# Fitting an antibody to a charged patch on a DndE family protein

How do you grip a surface that is mostly polar? This site on a bacterial DndE family protein combines lysine-rich helices, a loop carrying glutamates, a short strand and scattered hydrophobic side chains. Water already suits most of these groups, so an antibody Fv must offer good partners for whatever it buries.

No one has measured binding here: every structure and outcome is a computed prediction.

Target: MNYLPNEIVLSVKTTHKFSYIKQKVGITPNIMARIAILKALELDLKPSNLETPESLNQKIPRDIAFGDYSDIFNFGIKEYIDNHSYTGDITELITNLIETGSYKIGNFKKYQDLETSL

Starting Fv: VH: QVQLVQSGAEVRKPGASVTVSCKTSGYDLEDSFLVWVRQAPGQGLEWMGVIEGYLGNTYFAQKFKGRVTLTRDTSTSTVFMELSSLRSDDTAIYYCARYGPDPDDDDDYFPRFFWGQGTLVTVSS VL: DIVMTQSPLSLPVTPGEAASISCRSSQSLVDSYGDTYLDWYLQKPGQSPQLLIYLLSNRHTGVPHRFSGSGSGTEFTLKISRVEAEDVGVYYCMQYRGTITFGQGTKVEIK

Computed backbone of the complex, before any changes:
Amino acid sequence: MNYLPNEIVLSVKTTHKFSYIKQKVGITPNIMARIAILKALELDLKPSNLETPESLNQKIPRDIAFGDYSDIFNFGIKEYIDNHSYTGDITELITNLIETGSYKIGNFKKYQDLETSL
Amino acid sequence: QVQLVQSGAEVRKPGASVTVSCKTSGYDLEDSFLVWVRQAPGQGLEWMGVIEGYLGNTYFAQKFKGRVTLTRDTSTSTVFMELSSLRSDDTAIYYCARYGPDPDDDDDYFPRFFWGQGTLVTVSS
Amino acid sequence: DIVMTQSPLSLPVTPGEAASISCRSSQSLVDSYGDTYLDWYLQKPGQSPQLLIYLLSNRHTGVPHRFSGSGSGTEFTLKISRVEAEDVGVYYCMQYRGTITFGQGTKVEIK
């Protein structure tokens, strides 16, 4: 079963955090979203409070968000859903995993800081 | 320093279209949102739409859906707003405003709006 | 859309006097992290809007400390502790929690 939605939605707060990171180190928001999801899955994080997406939220098509790694992310999301008995909306889940994972990634101004933050 | 420089004033007849450009500098256009707001003479501010600089996604106020087109050219750091099927009540000053982190503020990544100088569009018969 | 209602619409003041401008939203502007998506702008005659306060209470760089913002989830206040001649113009609140909408504006004048 494919759990990855057609479009990944970032909260307003995550949108501007990833914009800041791109400005400082050049890592694009789609890559940061992958890192945030992996961090949330690695630490088995519970989602934080949800933000309903609005007009100033960044939205990333699935193919750009996951690239050639869709199968790996699909497996990780499936395992998370099964382990937590999640029954809610999967787009909201992924938004909240990115949000929660992004808090475990510190603010950084250099590429080296990302490696130590993970 | 963030700067937004808009194209010059335009005069059009009803039924025509107009395009206003907004050239940005001091930041990477791909790192932020650019919104369009208008102000009719003696009136308040009215949001029209937004274009996201990274992927070019757009979202419009309901009043303007179907009449406004937003595009960007990242190679020239310029956003274009086209308003079609002009009416006399479209006479207004049109502003672009950038929403994104202040590149000169290393301590606060919260986004802020930075405004262009405005472009007068006059629609008269 | 979130409706923003601003009062008063006209505010004549004497220089040195305090001024207070109110804004109300039809829905809460507070997100789940406690941030309030409400800005205040001053538009001086013949100019584009200039940012005074962002995210409820943060002064933008270079804005004098006589300007302060405060509020709750739906009721907001801009205060000018001592109005100066350069403070004349139209003040707008703007919300960006949902779409983007503005208050009607408050014209501040020296009387």
């Amino acid at each position: 079963m494919n759990y990855l939605p057609n479009e990944i939605v970032l909260s307003v707060k995550t949108t501007h955090k990833f914009s800041y990171i791109k400005q400082k180190v050049g890592i694009t928001p789609n890559i940061m979203a992958r890192i945030a999801i992996l961090k949330a899955l690695e630490l088995d994080l519970k989602p934080s409070n949800l933000e309903t997406p609005e007009s100033l939220n960044q939205k990333i098509p699935r193919d750009i968000a996951f690239g050639d790694y869709s199968d790996i992310f699909n497996f990780g999301i499936k395992e998370y859903i099964d382990n937590h008995s999640y029954t809610g909306d999967i787009t909201e889940l992924i938004t909240n995993l990115i949000e929660t994972g992004s808090y475990k990634i510190g603010n950084f101004k250099k590429y080296q800081d990302l490696e130590t933050s993970l | 320093q963030v700067q937004l420089v808009q194209s010059g004033a335009e005069v059009r007849k009803p039924g025509a279209s107009v395009t206003v450009s907004c050239k940005t500098s001091g930041y990477d256009l791909e790192d932020s949102f650019l919104v369009w707001v208008r102000q009719a003479p003696g009136q308040g501010l009215e949001w029209m739409g937004v274009i996201e600089g990274y992927l070019g996604n757009t979202y419009f106020a309901q009043k303007f859906k179907g009449r406004v087109t937003l595009t960007r050219d990242t190679s020239t750091s310029t956003v274009f707003m086209e308003l079609s099927s002009l009416r006399s009540d479209d006479t207004a000053i049109y502003y672009c405003a950038r929403y994104g982190p202040d590149p000169d503020d290393d301590d606060d990544y919260f986004p802020r709006f930075f405004w262009g100088q405005g472009t007068l569009v006059t629609v008269s018969s | 859309d979130i409706v923003m209602t601003q009062s008063p619409l006209s505010l004549p003041v004497t220089p040195g006097e305090a001024a207070s401008i109110s804004c109300r939203s039809s829905q809460s502007l507070v997100d789940s992290y406690g941030d309030t998506y409400l800005d205040w702008y001053l538009q001086k005659p013949g100019q584009s809007p200039q940012l005074l306060i962002y995210l409820l209470s943060n002064r933008h760089t270079g804005v004098p400390h006589r300007f302060s913002g405060s509020g709750s989830g739906t009721e907001f206040t801009l205060k000018i502790s001592r109005v100066e001649a350069e403070d004349v113009g139209v003040y707008y609140c703007m919300q960006y929690r949902g779409t983007i909408t503005f208050g009607q504006g408050t014209k501040v004048e020296i009387k």

H: and L: mark the antibody's heavy and light chains, and unprefixed residues belong to the target. Numbering is sequential along each chain.

## Round 1: H:Y109Q and H:P111F

For H:Y109Q with H:P111F, both in CDR-H3, predicted binding is higher. The tyrosine lay against K17, Y20 and N107; glutamine keeps Y20 and hydrogen-bonds to N107. Phenylalanine extends the proline's contact with H16 to S19, plausibly covering the helix better. Either could be responsible, and both enter the current lead.

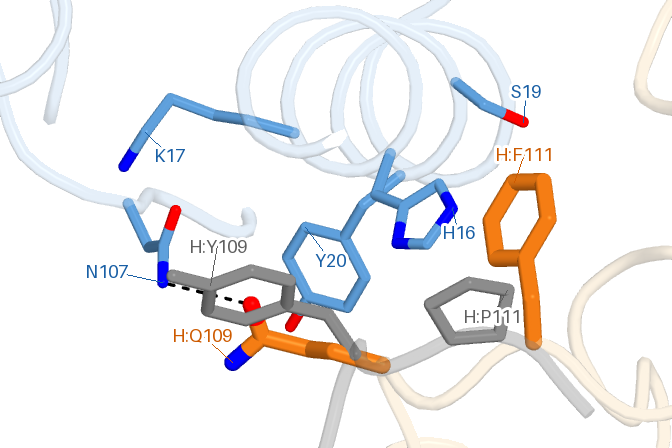
H:Y109Q and H:P111F near H16, S19, Y20 and N107, with old side chains gray, new ones orange and target residues blue. Each close-up shows one of several predicted models, with close polar atoms joined by dashes; some don't hold up in repeat predictions, and the text doesn't count them.

## Round 2: H:Y54L and H:L55H

The H:Y54L and H:L55H variant is predicted to be far less able to bind. In CDR-H2, the tyrosine rested on T28 and P29 and hydrogen-bonded to N30, while the leucine met I60. The variant cannot be placed reliably, so losing these well-matched pairings is only a likely explanation. The current lead stays.

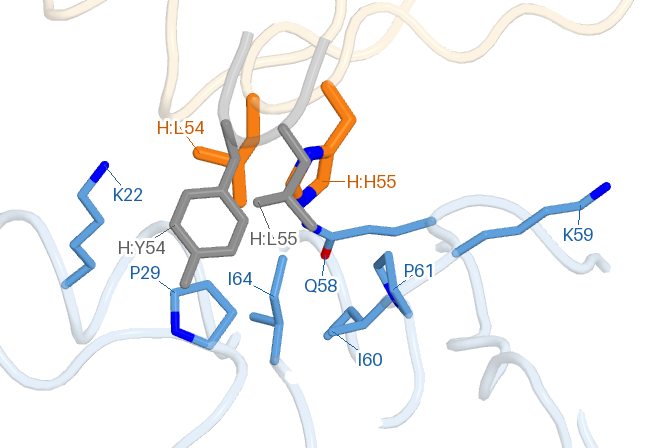
H:Y54L and H:L55H with K22, P29, I60 and neighboring target residues.

## Round 3: H:Y99L and L:R97H

With H:Y99L and L:R97H, the computed verdict is detrimental, and both are dropped. H:Y99 touched L56 and hydrogen-bonded to H16, while L:R97 in CDR-L3 formed a salt bridge with E51. Leucine has no hydroxyl, and histidine is short and mostly neutral. The antibody docks differently, with leucine against K24 and V25 and histidine grazing Q23.

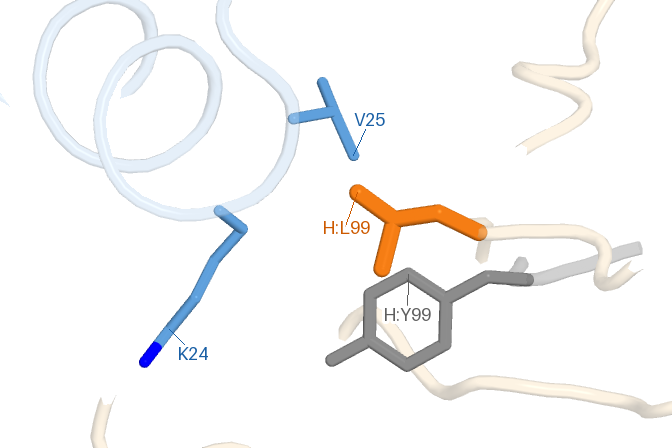
H:Y99L near K24 and V25, with the old binder overlaid on the new pose.

## Round 4: H:P103I and L:G98R

Carrying H:P103I and L:G98R, the binder is about level with the current lead in predicted binding. Isoleucine loses the proline's faint touch on Q23. Arginine gains a salt bridge to E51, and the glycine's backbone hydrogen bond to S55 passes to L:T99. The extra charge pair brings no evident net gain, and neither mutation is kept.

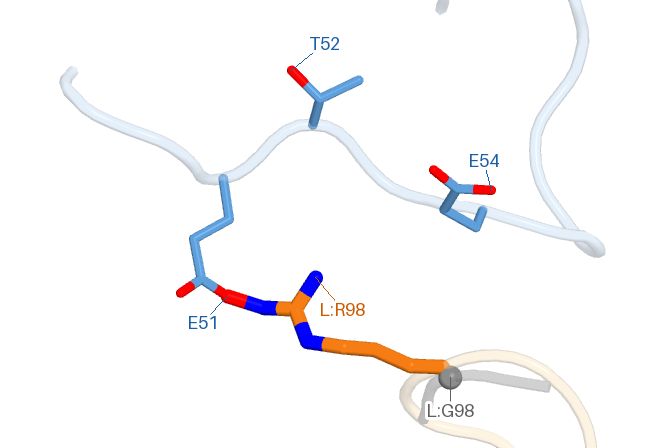
L:G98R beside E51, T52 and E54.

## Round 5: H:D106E, H:F113N and L:G98K

Were the binder to take on H:D106E, H:F113N and L:G98K, the expected result would be improved binding. The contacts do not explain why. Glutamate gives up the aspartate's salt bridge and backbone hydrogen bond to K24, asparagine loses a marginal contact with L56, and lysine trades the bond to S55 for a brush with E51 and P53. Elsewhere, H:Y54 gains contact with K22. All three join the current lead.

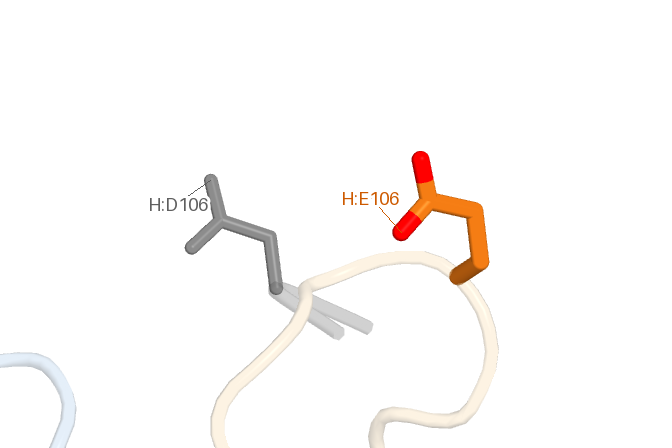
H:D106E with the old binder overlaid on the new pose and no target residue near enough to draw.

## Round 6: H:G100D, H:F110D and L:Y96L

For H:G100D, H:F110D and L:Y96L, modelled binding is lower, so none is kept. H:D100 presses on H16, which glycine only skimmed, while H:D110 loses phenylalanine's light contact there. Leucine retains L56 but lacks the tyrosine's contact with V12 and backbone bond to S55. H:P101 also leaves S19 and Y20, suggesting that the added charges may unsettle CDR-H3.

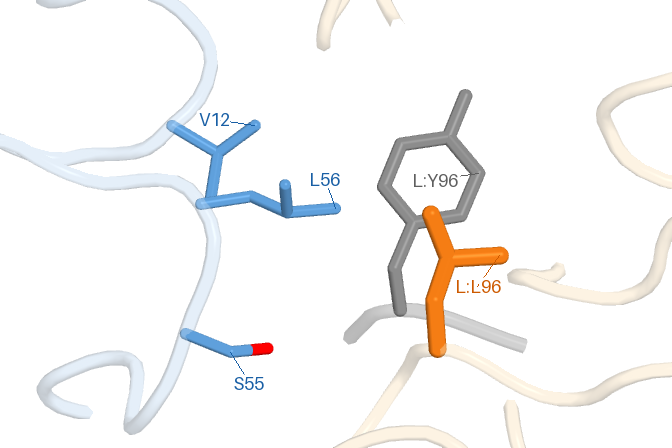
L:Y96L with V12, S55 and L56.

## Round 7: H:Y59F and L:T99N

The H:Y59F and L:T99N variant is expected to be much less able to bind, and is set aside. H:Y59 lay along E54, S55, N57 and K59, hydrogen-bonding to N57. Phenylalanine touches only S55, which suggests the hydroxyl holds the ring in place. However, L:T99N also moves a backbone hydrogen bond from P53 to S55 and may share the blame.

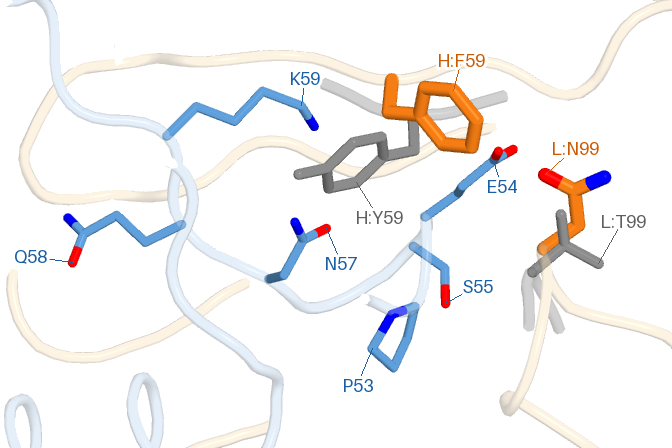
H:Y59F and L:T99N along P53, E54, S55, N57 and K59.

## Round 8: H:Y54V and H:N57Y

For H:Y54V with H:N57Y, the prediction is strongly detrimental, and the current lead stands. Valine is probably too short to span K22, T28 and P29 as tyrosine did, and a bulky ring may crowd K59 where asparagine fitted. No dependable complex emerges to check either idea.

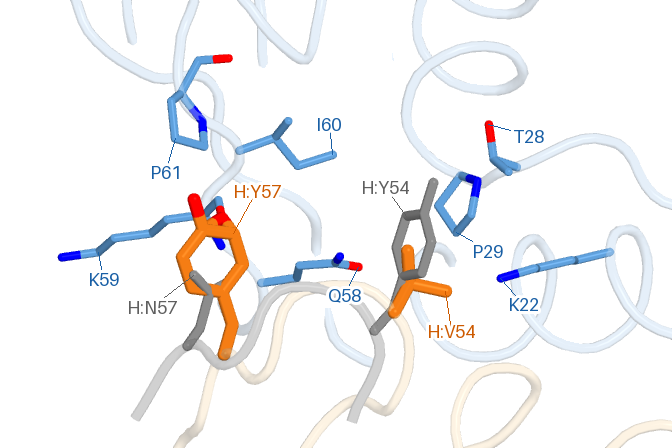
H:Y54V and H:N57Y with K22, T28, P29 and K59.

## Round 9: H:F33T, L:R97L and L:K98W

Carrying H:F33T, L:R97L and L:K98W, the binder is predicted to be severely impaired. The CDR-H1 phenylalanine covered T15, L56 and N57, a lot to ask of threonine. The other mutations remove two positive charges near E51, including its salt-bridge partner L:R97. The variant's placement is too uncertain to apportion the loss, and it is discarded.

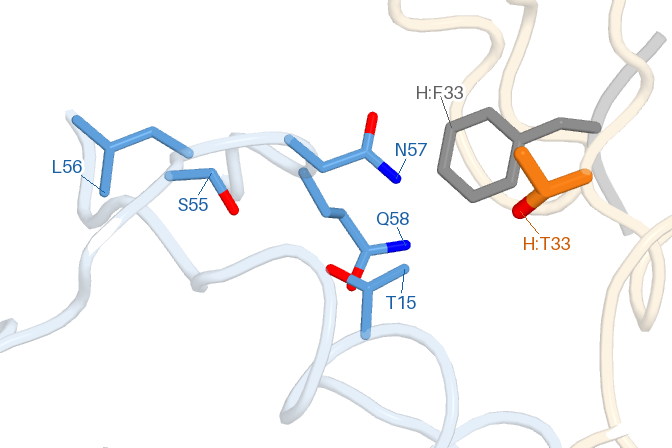
H:F33T with T15, L56, N57 and Q58.

## Round 10: H:Q109D and L:S32E

Adopting H:Q109D and L:S32E is predicted to improve binding. In the current lead, the CDR-L1 serine has no stable contact; the longer glutamate reaches S48 and N49 and hydrogen-bonds to the N49 backbone. Aspartate only grazes H16, losing the glutamine's backbone bond there, while L:K98 settles against E51. The glutamate's reach is a plausible cause, though never tested alone. Both carry forward.

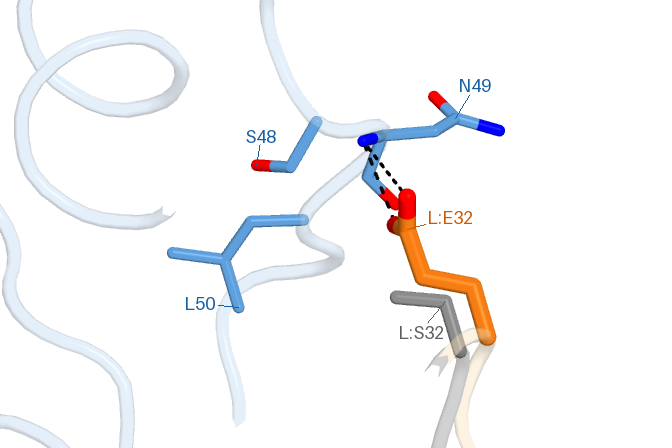
L:S32E beside S48, N49 and L50.

## Round 11: H:Y54H and L:D35E

For H:Y54H with L:D35E, computed binding is lower, and neither is kept. Histidine gives up the tyrosine's contacts with K22, T28, P29 and N30, merely brushing Q58. In CDR-L1, glutamate still touches K13 but loses the aspartate's salt bridge. Preserving a ring or a charge does not necessarily preserve its geometry.

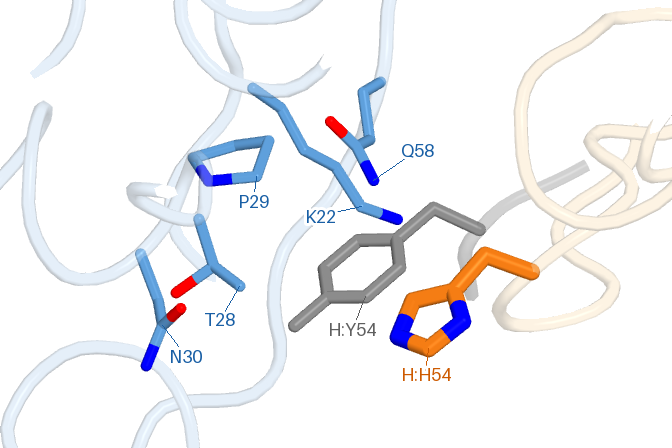
H:Y54H with K22, T28, P29, N30 and Q58.

## Round 12: H:D108E and L:K98Y

The H:D108E and L:K98Y variant is predicted to bind about as well as the current lead, which stays. The pose changes: glutamate skims K109 where aspartate skimmed Y20, and tyrosine grazes Q23 where lysine paired with E51. That salt bridge may be dispensable, although the new pose clouds the comparison.

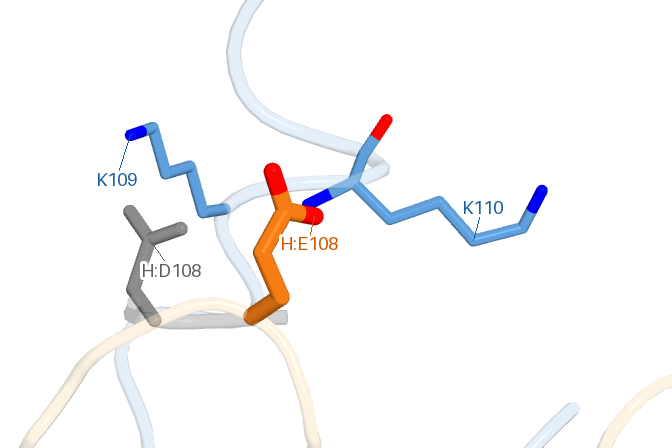
H:D108E near K109 and K110, with the old binder overlaid on the new pose.

## Round 13: H:V35F and H:D108N

With H:V35F and H:D108N, the modelled effect is highly detrimental, and both are dropped. Phenylalanine loses valine's slight contact with L56, while asparagine skims Y20 just as aspartate did. These small changes explain little. Contacts with H16, Q23 and E51 vanish elsewhere, so the larger ring may be displacing neighboring loops.

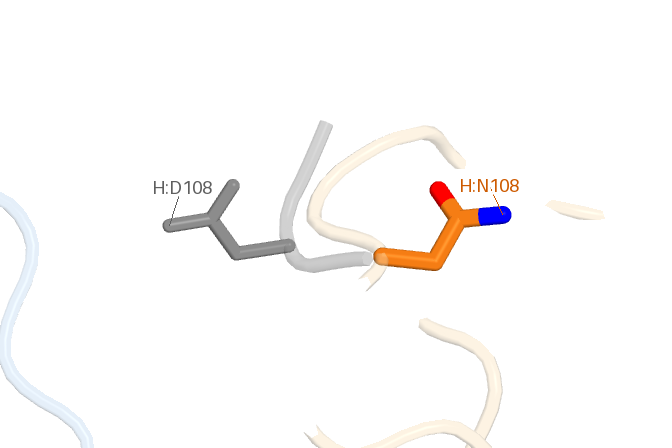
H:D108N with the old binder overlaid on the new pose and no target residue within drawing range.

## Round 14: H:D104E, L:E32S and L:Y37G

Were the binder to take on H:D104E, L:E32S and L:Y37G, the prediction is a large loss of binding. H:E104 lacks the aspartate's backbone bond to K24, and serine touches L50 in place of S48 and N49. Glycine removes the ring covering V12 and K13, and L:D35 stops packing against K13 too. CDR-L1 appears to loosen its hold, and none is kept.

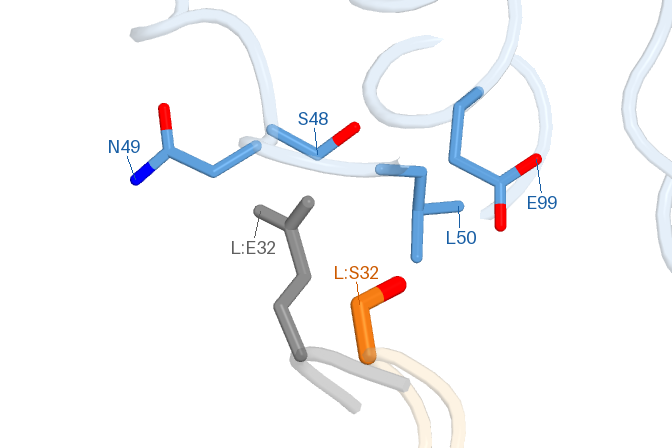
L:E32S with S48, N49, L50 and E99.

## What the predictions favor

The best design comes from round 10 and is predicted to bind far better than the start, with a confidently modelled interface. It carries H:D106E, H:Y109D, H:P111F, H:F113N, L:S32E and L:G98K.

Final Fv: VH: QVQLVQSGAEVRKPGASVTVSCKTSGYDLEDSFLVWVRQAPGQGLEWMGVIEGYLGNTYFAQKFKGRVTLTRDTSTSTVFMELSSLRSDDTAIYYCARYGPDPDDEDDDFFRNFWGQGTLVTVSS VL: DIVMTQSPLSLPVTPGEAASISCRSSQSLVDEYGDTYLDWYLQKPGQSPQLLIYLLSNRHTGVPHRFSGSGSGTEFTLKISRVEAEDVGVYYCMQYRKTITFGQGTKVEIK

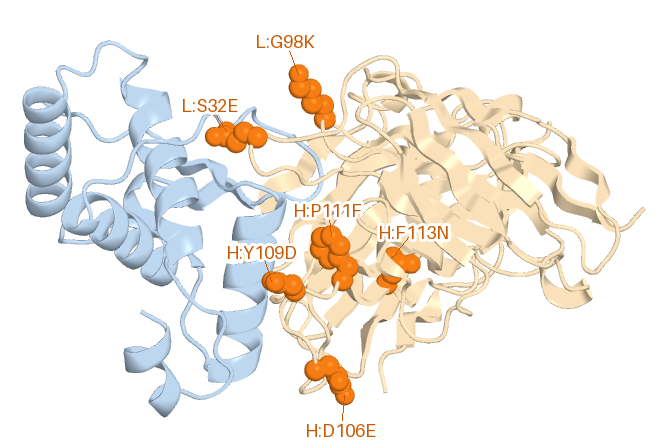
The final complex, with the target pale blue, the binder pale orange and side chains that differ from the start as orange spheres.

Because mutations always came in groups, single-position preferences are inferences. The predictions favor an aromatic core: H:F33 and L:Y96 on L56, with L:Y37 and H:F111 around V12. Tyrosine suits H:54 and H:59, where it both packs and hydrogen-bonds, to N30 and N57 respectively. Every variant replacing H:Y54 fares worse.

Around that core, they favor charges of the right length: aspartate at L:35 for K13, arginine at L:97 for E51, acidic H:E30 and H:D31 for K22, and glutamate at L:32 reaching the N49 backbone. L:98 appears more tolerant.

They disfavor shrinking the contacting aromatics, adding bulk at H:35 and treating similar side chains as interchangeable. An extra salt bridge does not guarantee better predicted binding.